# Editing a minibinder against a TfuA-related protein

The target is the TfuA-related McrA-glycine thioamidation protein from Methanosarcinales.

Target sequence: MEKERRIIIYTGTSITHEDARKILPSADYRPPVRRGNILEAIREEPDVIGIIDGIFFNRAAVGHREILEAIKSGITVFGSASMGALRASELDRHGMIGIGTIYQRYQNETYTSDDEVAVIIDPESCKPLSTPLVNIRETLHKAAAEHLIKPVEESEIVKIARETYYPERNYQKLLEKATEKTILTRERAKELHRYIEGHEVDLKRDDAIKLIKRIKSGAQ

Starting binder sequence: DDIEFIMETEDELEEEYGFPVTPFEGSRFFMKILNEAIAAFKAKGREPTKEDRREVLREIKRELKR

Here is the predicted structure of the unmutated complex.
């Protein structure tokens, strides 16, 4: 290790800074990326920028221009999980490096909307207060593969989640609606809820970890 | 260069609409059109011109009205 690389990673929602540091303690972990943050970061002359989480509001979202300027300046830019996956799917042909399953699904157009990764967060802690649709999809698919629900029931429950305003997505309300629509009996909904409590798939966190590990291994 | 083409096109949209196209569904639509245009120019072995950029911008504007 002849030179210490300067690494900046924008996250906090898909994975906490505390947990991210357990994987790569030398990186400078910053809150979810905002418009202008990458342009400012260029002046710090980092070797690597990792984009995981970002602010999705119209005028606050990180811009394509500032990411492309970082790449043009010789900075290696990775993206995964959330805002990073979206931008990488748009800019990978221009040098941004996309990591993970969510990125691949945006890239191949299996996912087409930011709604897939949208969550409401606690503004002070960045802790998610809702469940992202991508996690719901994977968790219900796993439950169907293990025969707790039928494929048609999986499809109908995912439809309910997709049609629920994203800040209000949580498993309890989702399964209450599935019972109201007679997709599941009350007893089966309780069984599925217990399953989810022990078997939830956190795809956003998984992809965030993949990015951090990729930066760790590539740095060496 | 492809990056400059993207930047100039985004600048013109921001000027016309007063803000970037919406951060996600509009952004993916915008980048899809740009990436397809850039791939087409590369297949022809030439750099895009100012008129090429205007043609791409017209296509984006047509689709945004839908």
């Amino acid at each position: 290790m002849e030179k210490e690389r300067r690494i900046i990673i924008y996250t906090g929602t898909s994975i906490t800074h505390e947990d991210a540091r357990k994987i790569l303690p030398s990186a400078d972990y910053r809150p979810p990326v905002r418009r202008g943050n990458i342009l400012e970061a260029i002046r710090e002359e980092p070797d690597v920028i990792g984009i995981i989480d970002g602010i999705f509001f119209n005028r606050a979202a990180v811009g394509h221009r500032e990411i492309l300027e970082a790449i043009k300046s010789g900075i290696t830019v990775f993206g995964s999980a959330s805002m990073g996956a979206l931008r990488a799917s748009e800019l990978d042909r221009h040098g941004m490096i996309g990591i993970g399953t969510i990125y691949q699904r945006y890239q191949n157009e299996t996912y087409t909307s930011d709604d897939e990764v949208a969550v409401i967060i606690d503004p002070e802690s960045c802790k998610p207060l809702s469940t992202p649709l991508v996690n719901i999809r994977e968790t219900l698919h796993k439950a169907a593969a293990e025969h707790l629900i039928k494929p048609v029931e999986e499809s109908e429950i995912v439809k309910i989640a997709r049609e629920t305003y994203y800040p209000e997505r949580n498993y309890q309300k989702l399964l209450e609606k599935a019972t109201e629509k007679t997709i599941l009996t009350r007893e089966r909904a309780k069984e599925l809820h217990r399953y989810i409590e022990g078997h939830e798939v956190d795809l956003k966190r998984d992809d965030a970890i993949k990015l951090i590990k990729r930066i760790k291994s590539g740095a060496q | 260069d492809d990056i400059e083409f993207i930047m100039e096109t985004e600048d013109e949209l921001e000027e016309e609409y007063g803000f970037p196209v919406t951060p996600f569904e509009g952004s993916r639509f915008f980048m899809k059109i740009l990436n397809e245009a850039i791939a087409a120019f590369k297949a022809k072995g030439r750099e895009p011109t100012k008129e090429d950029r205007r043609e791409v911008l017209r296509e984006i504007k047509r689709e945004l009205k839908r």

All structures and binding effects here are computed by a model rather than measured.

## Trial 1: Met7Glu + Ile38Asp

Binder Met7, in helix 1, rests against target Arg65, Leu68 and Glu69, while Ile38 in helix 2 grazes target His94. Predicted affinity falls, and the variant cannot be placed reliably. Both edits replace hydrophobic side chains with acids, which are probably costly to shield from water.

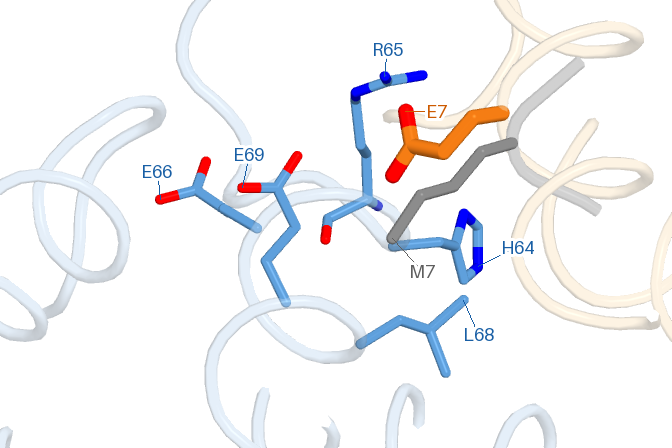
Met7Glu, overlaid on the parent pose near target Arg65, Leu68 and Glu69, with the old side chain gray, the new one orange and target residues blue. Throughout, dashed lines are the polar contacts of just the one model drawn; the description keeps to bonds found in a majority of the models.

## Trial 2: Arg28Glu + Met31Gly

In binder helix 2, Arg28 hydrogen-bonds to target Ser89 and the Tyr106 backbone and lies against Glu90. Binder Met31 covers target His64 and Glu90. Predicted binding is reduced, with no dependable pose. An acid beside target Glu90 may be repelled, and glycine gives up both packing and helix stability.

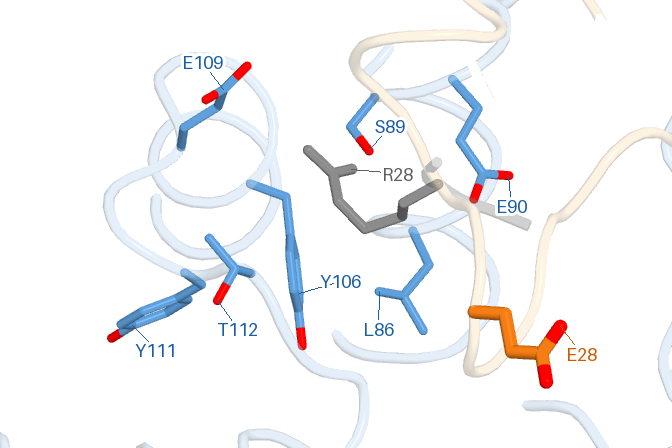
Arg28Glu, overlaid on the parent pose near target Ser89, Glu90 and Tyr106.

## Trial 3: Asp2Arg + Ile6Met + Asn35Arg

All three binder residues meet target His94: Asp2 faintly, Ile6 through packing that extends to target Leu68, and Asn35 through a hydrogen bond. Asn35 also bonds to the target's Glu90 backbone. Predicted affinity falls. The new contacts are uncertain, but arginine may be too long to reproduce asparagine's bonds.

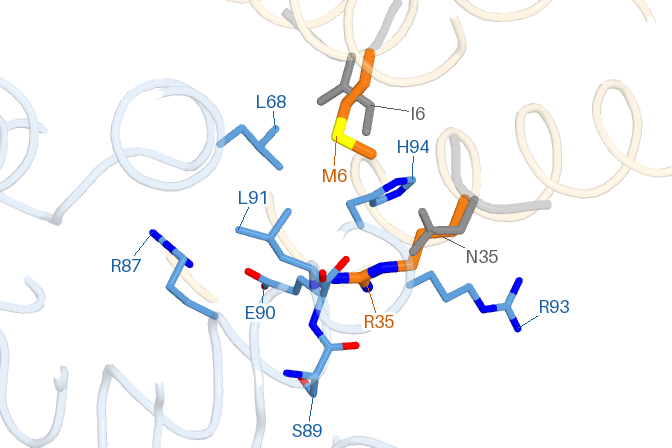
Asn35Arg and Ile6Met, overlaid on the parent pose near target Leu68, Glu90 and His94.

## Trial 4: Ile6Leu + Met7Gln

These neighbors in binder helix 1 both lean on target Leu68. The pair reduces predicted binding and leaves the pose unresolved. Polar glutamine plausibly suits that leucine less than methionine does, though altered branching at position 6 could also matter.

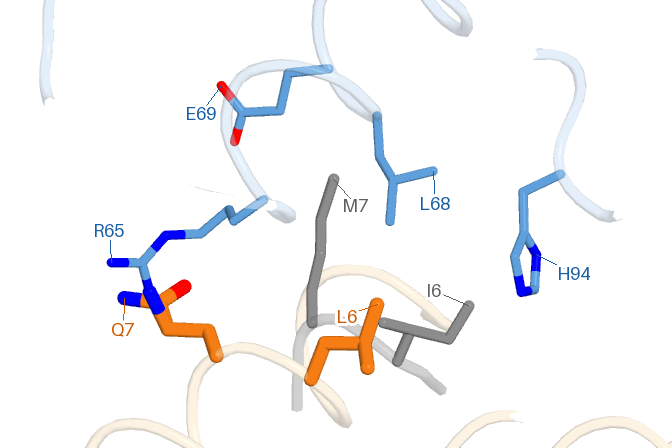
Met7Gln and Ile6Leu beside target Arg65, Leu68, Glu69 and His94.

## Trial 5: Glu10Asp + Gly18Glu + Asn35Ser

Binder Glu10 brushes target His64 and Arg65, loop residue Gly18 has no steady partner, and Asn35 bridges target Glu90 and His94. Predicted affinity falls, and no trustworthy pose emerges. The shorter side chains may fail to reach their partners, or the loop may need glycine's flexibility.

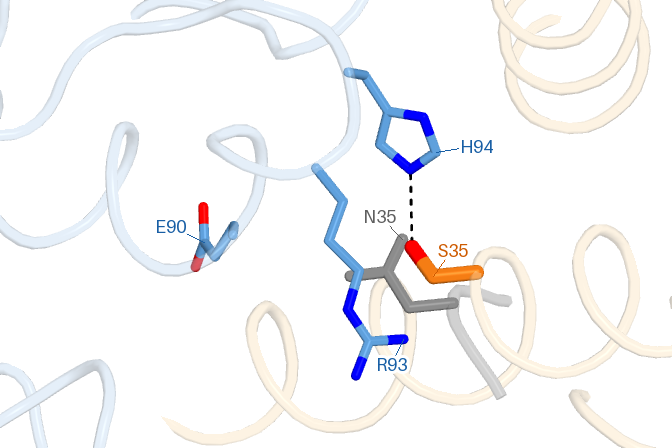
Asn35Ser beside target Glu90, Arg93 and His94.

## Trial 6: Met7Glu + Phe24Lys + Ser27His

Besides Met7, this trial changes binder Phe24, which sits against target Leu86 and Asp114, and binder Ser27, which hydrogen-bonds to target His64, Arg87 and Glu90. Predicted binding is reduced, so the starting design remains the parent sequence. Without a reliable pose, lost hydrophobic packing and crowding by histidine are only possible explanations.

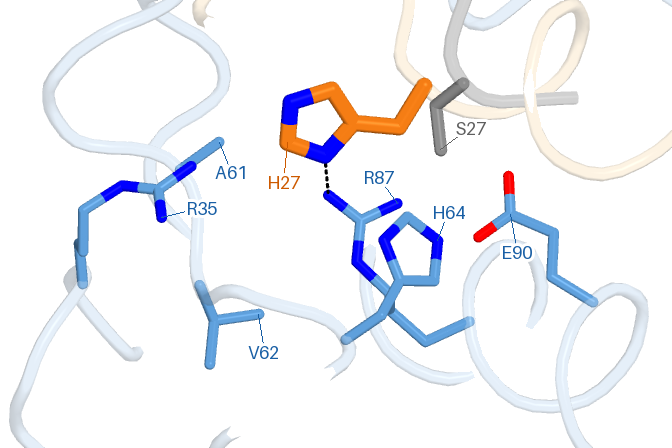
Ser27His among target His64, Arg87 and Glu90.

## Trial 7: Phe19Arg + Thr22Ser + Arg53Lys

In the binder's loop, Phe19 lies against target Arg59 and Thr22 skims target Asn58. Arg53, in binder helix 3, makes no lasting contact. Predicted affinity rises, and all three edits enter the parent sequence.

Arg19 only brushes the target, while Ser22 settles against target Asn58. Elsewhere, binder Glu14 gains a salt bridge to target Arg35 and binder Glu10 bonds to the target's Arg65 backbone, although binder Met7 and Ser27 give up hydrogen bonds. The benefit may come from a reseating of the loop and helix 1.

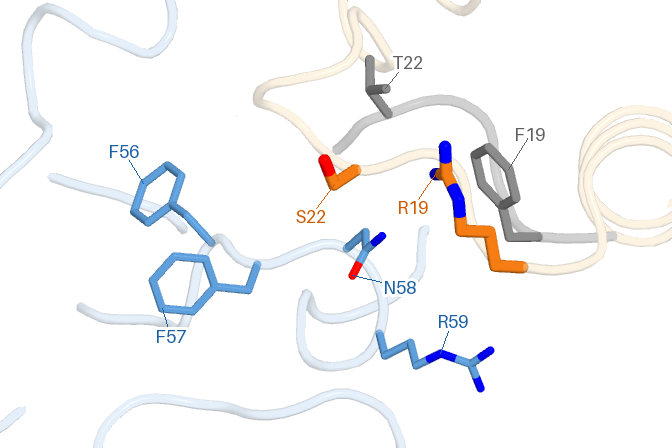
Thr22Ser and Phe19Arg near target Asn58 and Arg59.

## Trial 8: Ile3Arg + Pro23Gly + Lys65Arg

Binder Ile3 touches target Leu68 and Lys72, and binder Pro23 nestles among target Phe56, Ala61, Met83 and Asp114. The binder's Lys65 has no steady partner. Predicted binding is improved, and the edits carry forward.

Arg3 keeps contact with target Leu68 and bonds to the His94 backbone, showing how arginine offers both a greasy stem and a polar tip. The Gly23 backbone bonds to target Asn58, and binder Ser22 gains hydrogen bonds to target Ala61 and Arg87. Glycine may free the loop to make these bonds, but its effect is not isolated.

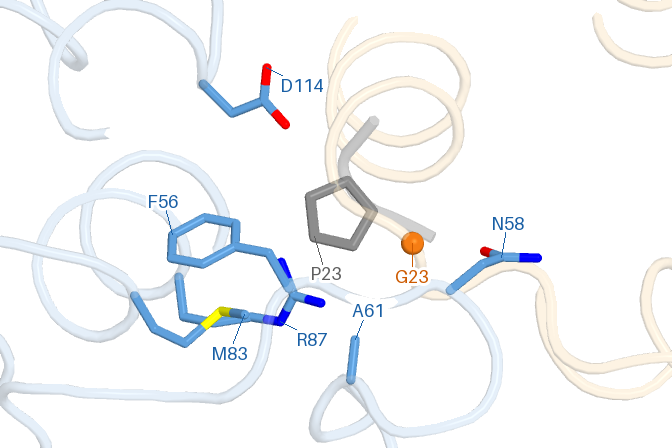
Pro23Gly near target Phe56, Asn58, Ala61 and Arg87.

## Trial 9: Asp2Asn + Glu4Asp + Glu47Pro

Binder Asp2 grazes target His94, Glu4 forms a salt bridge with target Lys72, and Glu47 occupies a binder loop off the interface. Predicted affinity falls. Asp4 keeps the bridge and Asn2 the light contact, so local chemistry does not explain the result. Hydrogen bonds do disappear elsewhere, from binder Arg3 to target His94 and from binder Glu25 to target Ser113.

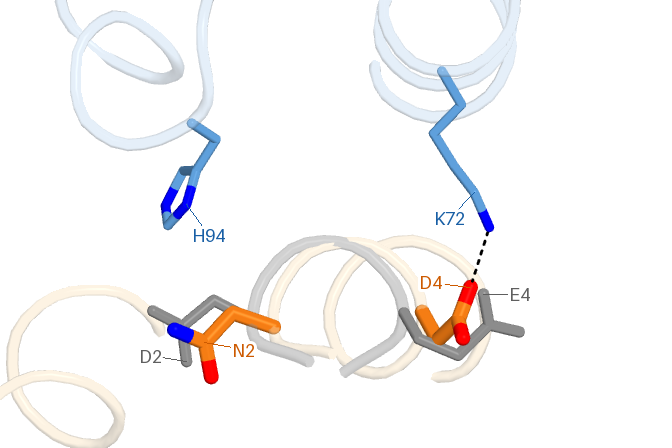
Glu4Asp and Asp2Asn with target Lys72 and His94.

## Trial 10: Glu10Val + Asp11Glu + Pro20Gln

Binder Glu10 hydrogen-bonds to target His64 and the Arg65 backbone. Binder Asp11 pairs with that arginine's charge, and Pro20 rests on target Arg35. Together the edits reduce predicted binding.

Val10 and Glu11 retain only glancing contacts, Gln20 has no steady one, and binder Ser22 loses its bonds to target Ala61 and Arg87. Valine's side chain cannot hydrogen-bond, and the lost salt bridge suggests that geometry matters alongside charge.

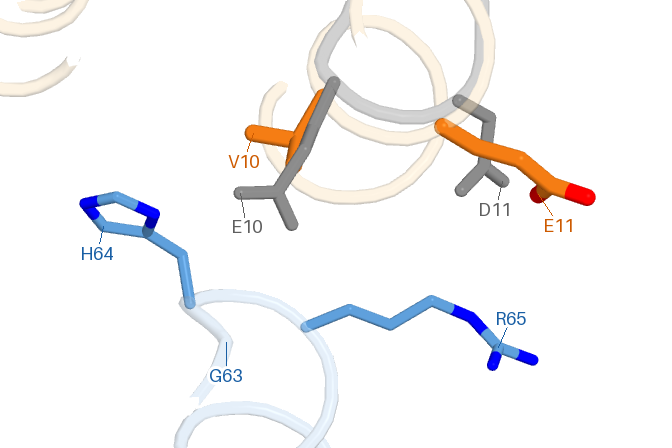
Glu10Val and Asp11Glu beside target His64 and Arg65.

## Trial 11: Glu4Asp + Phe29Ile

Binder Glu4 pairs with target Lys72, whereas Phe29 in helix 2 has no steady target contact. Predicted affinity rises, and both edits join the parent sequence.

Asp4 preserves the salt bridge, and Ile29 stays off the target. Binder Arg3 now reaches target Lys72, and binder Arg28 shifts from target Leu86 toward Thr112. Since Glu4Asp also appears in trial 9, repacking around Ile29 is a tempting explanation, but neither edit is tested alone.

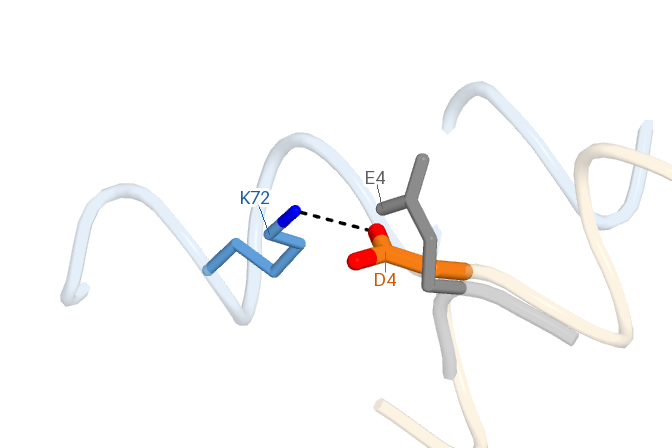
Glu4Asp opposite target Lys72.

## Trial 12: Asp2Ile + Arg3Phe + Ser22Tyr

Binder Asp2 skims target His94, and Arg3 bonds to that residue's backbone. Binder Ser22 hydrogen-bonds to target Arg35, Ala61 and Arg87. Predicted affinity falls sharply.

Phe3 still meets target Leu68 and His94 but lacks the hydrogen bond, and binder Ile6 and Met7 lose hold of Leu68. Tyr22 lies against target Arg35 and Gly63, keeping only its backbone bond to Arg87. The bulky rings probably disturb both helix and loop.

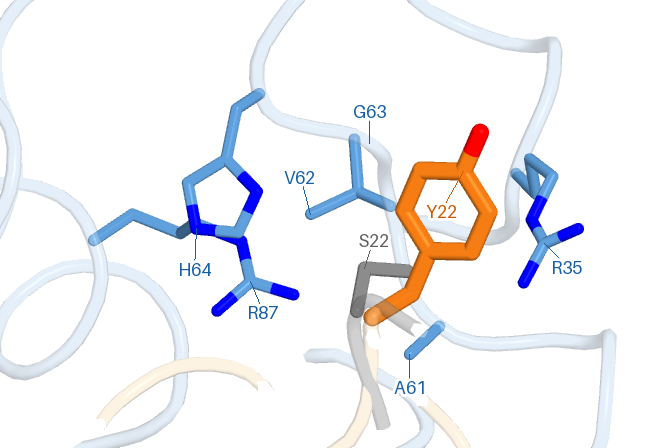
Ser22Tyr among target Arg35, Ala61, Gly63 and Arg87.

## Trial 13: Asp11Tyr + Met31Gln

Binder Asp11 makes the salt bridge to target Arg65, and Met31 lies across target His64 and Glu90. Predicted binding is reduced. Tyr11 offers the arginine only packing, while Gln31 keeps methionine's partners and adds target Leu91. The missing charge pair may contribute, as may binder Ser22 losing its bonds to target Arg35 and Ala61.

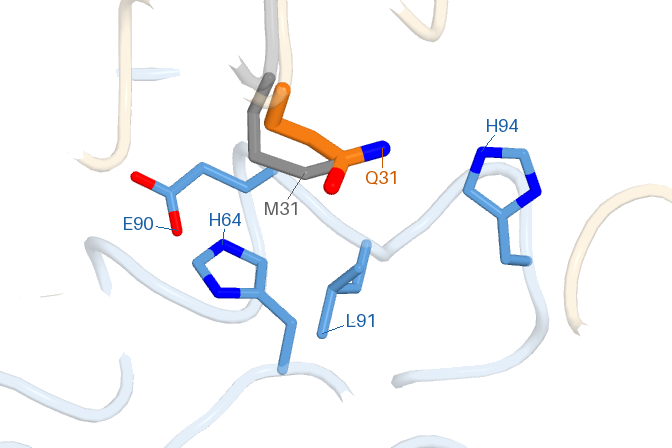
Met31Gln beside target His64, Glu90 and Leu91.

## Trial 14: Met7Gln + Glu10Leu + Gly23Ala

Binder Met7 contacts target Arg65, Leu68 and Glu69, and binder Glu10 bonds to target His64 and Arg65. In the loop, Gly23 lightly touches target Phe56, Ala61 and Arg87. The result is a large fall in predicted affinity.

Gln7 and Leu10 hardly engage the target, Ala23 loses contact, and binder Ser22 lets go of target Ala61 and Arg87. Helix 1 loses both packing and hydrogen bonds, and alanine may also restrict the loop's shape.

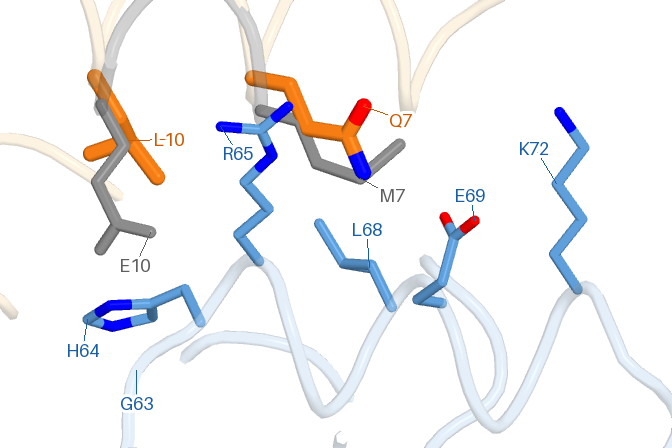
Met7Gln and Glu10Leu near target His64, Arg65, Leu68 and Glu69.

## Trial 15: Ser22Val + Ile38Trp

Binder Ser22 links target Arg35, Ala61 and Arg87, while binder Ile38 now rests on target His94. Predicted binding is greatly reduced.

Val22 manages only a backbone bond to target Arg35, Trp38 makes no steady contact, and binder Glu10 loses its bonds to target His64. As with tyrosine, the likely lesson is that position 22 suits a small polar residue, though tryptophan's bulk could share the blame.

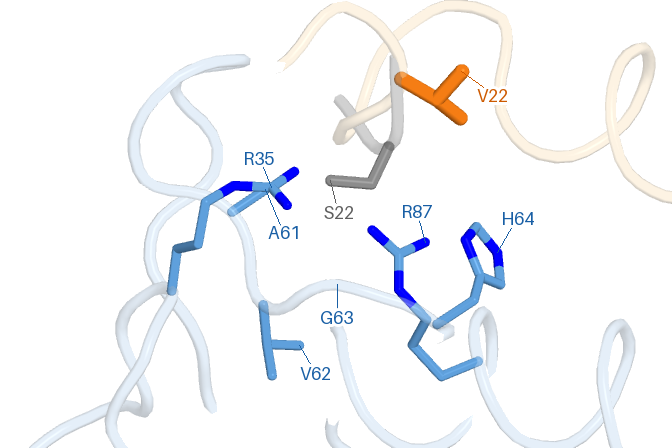
Ser22Val among target Arg35, Ala61, His64 and Arg87.

## Trial 16: Glu25Pro + Glu47Pro

Neither binder glutamate steadily touches the target now: Glu25 begins helix 2, and Glu47 lies in the following loop. Predicted affinity rises, and both prolines pass into the parent sequence.

They also stay off the target, but binder Phe24 gains packing with target Met83, Ser27 bonds to target Arg87, and Arg28 trades target Thr112 for the Leu86 backbone. Proline often suits helix starts and turns, so it may stiffen the binder in a favorable shape.

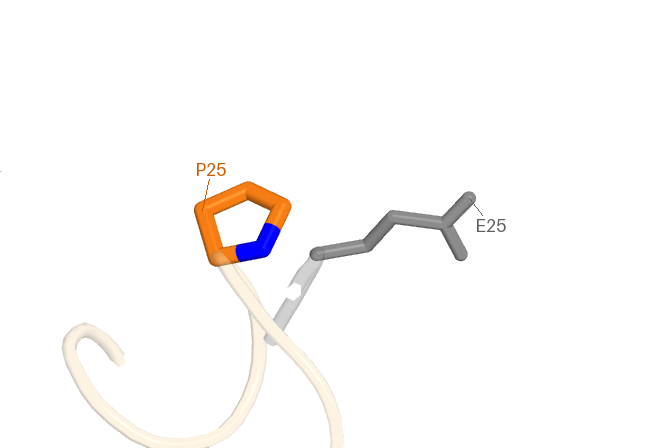
Glu25Pro, with no target residue near enough to be drawn.

## Trial 17: Asp2Asn + Glu12Arg + Phe30Met

Binder Asp2 brushes target His94, Glu12 has no steady partner, and Phe30 leans on target His64. Predicted binding is essentially unchanged, and the parent sequence stays. Asn2 and Met30 keep the old contacts, although binder Phe24 slides from target Phe56, Met83 and Leu86 toward Ser113. Position 30 may not need an aromatic ring.

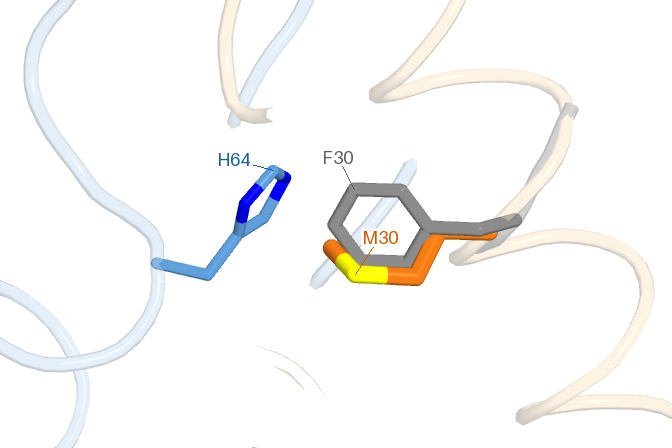
Phe30Met against target His64.

## The final design and what the target wants

The best design comes from trial 16, with predicted binding greatly improved over the start. It carries Ile3Arg + Glu4Asp + Phe19Arg + Thr22Ser + Pro23Gly + Glu25Pro + Phe29Ile + Glu47Pro + Arg53Lys + Lys65Arg.

Final sequence: DDRDFIMETEDELEEEYGRPVSGFPGSRIFMKILNEAIAAFKAKGRPPTKEDKREVLREIKRELRR

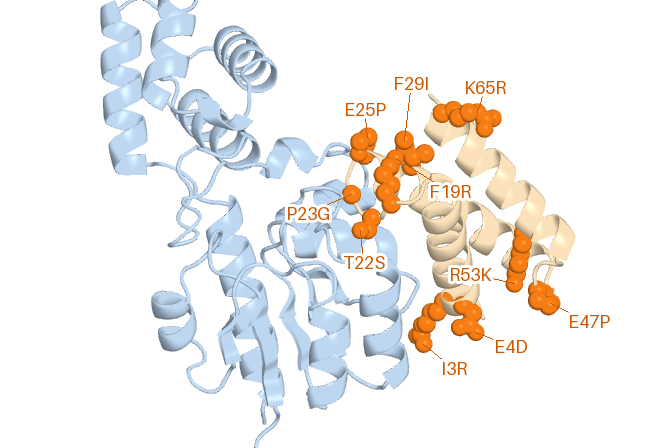
The final complex, with the target pale blue, the binder pale orange and side chains that differ from the start as orange spheres.

Because edits come in groups, preferences at single positions are inferences. Along binder helix 1, the predictions favor hydrophobic Ile6 and Met7 over target Leu68, with Arg3 reaching target His94. Acids surround this patch: binder Asp4, Asp11 and Glu14 pair with target Lys72, Arg65 and Arg35 respectively, and binder Glu10 hydrogen-bonds to target His64 and Arg65.

In the binder's loop, they favor small, polar Ser22, flexible Gly23, and aromatic Phe24 against target Phe56, Met83 and Leu86. In helix 2, small Ser27, basic Arg28, hydrophobic Met31 and hydrogen-bonding Asn35 gather around target Glu90, while binder Lys32 pairs with target Glu109. Prolines at binder positions 25 and 47 appear, together, to help indirectly.

The predictions disfavor variants that make binder position 7 polar, strip the acids from 10 or 11, enlarge 22 or 27, reverse the charge at 28, or replace Asn35.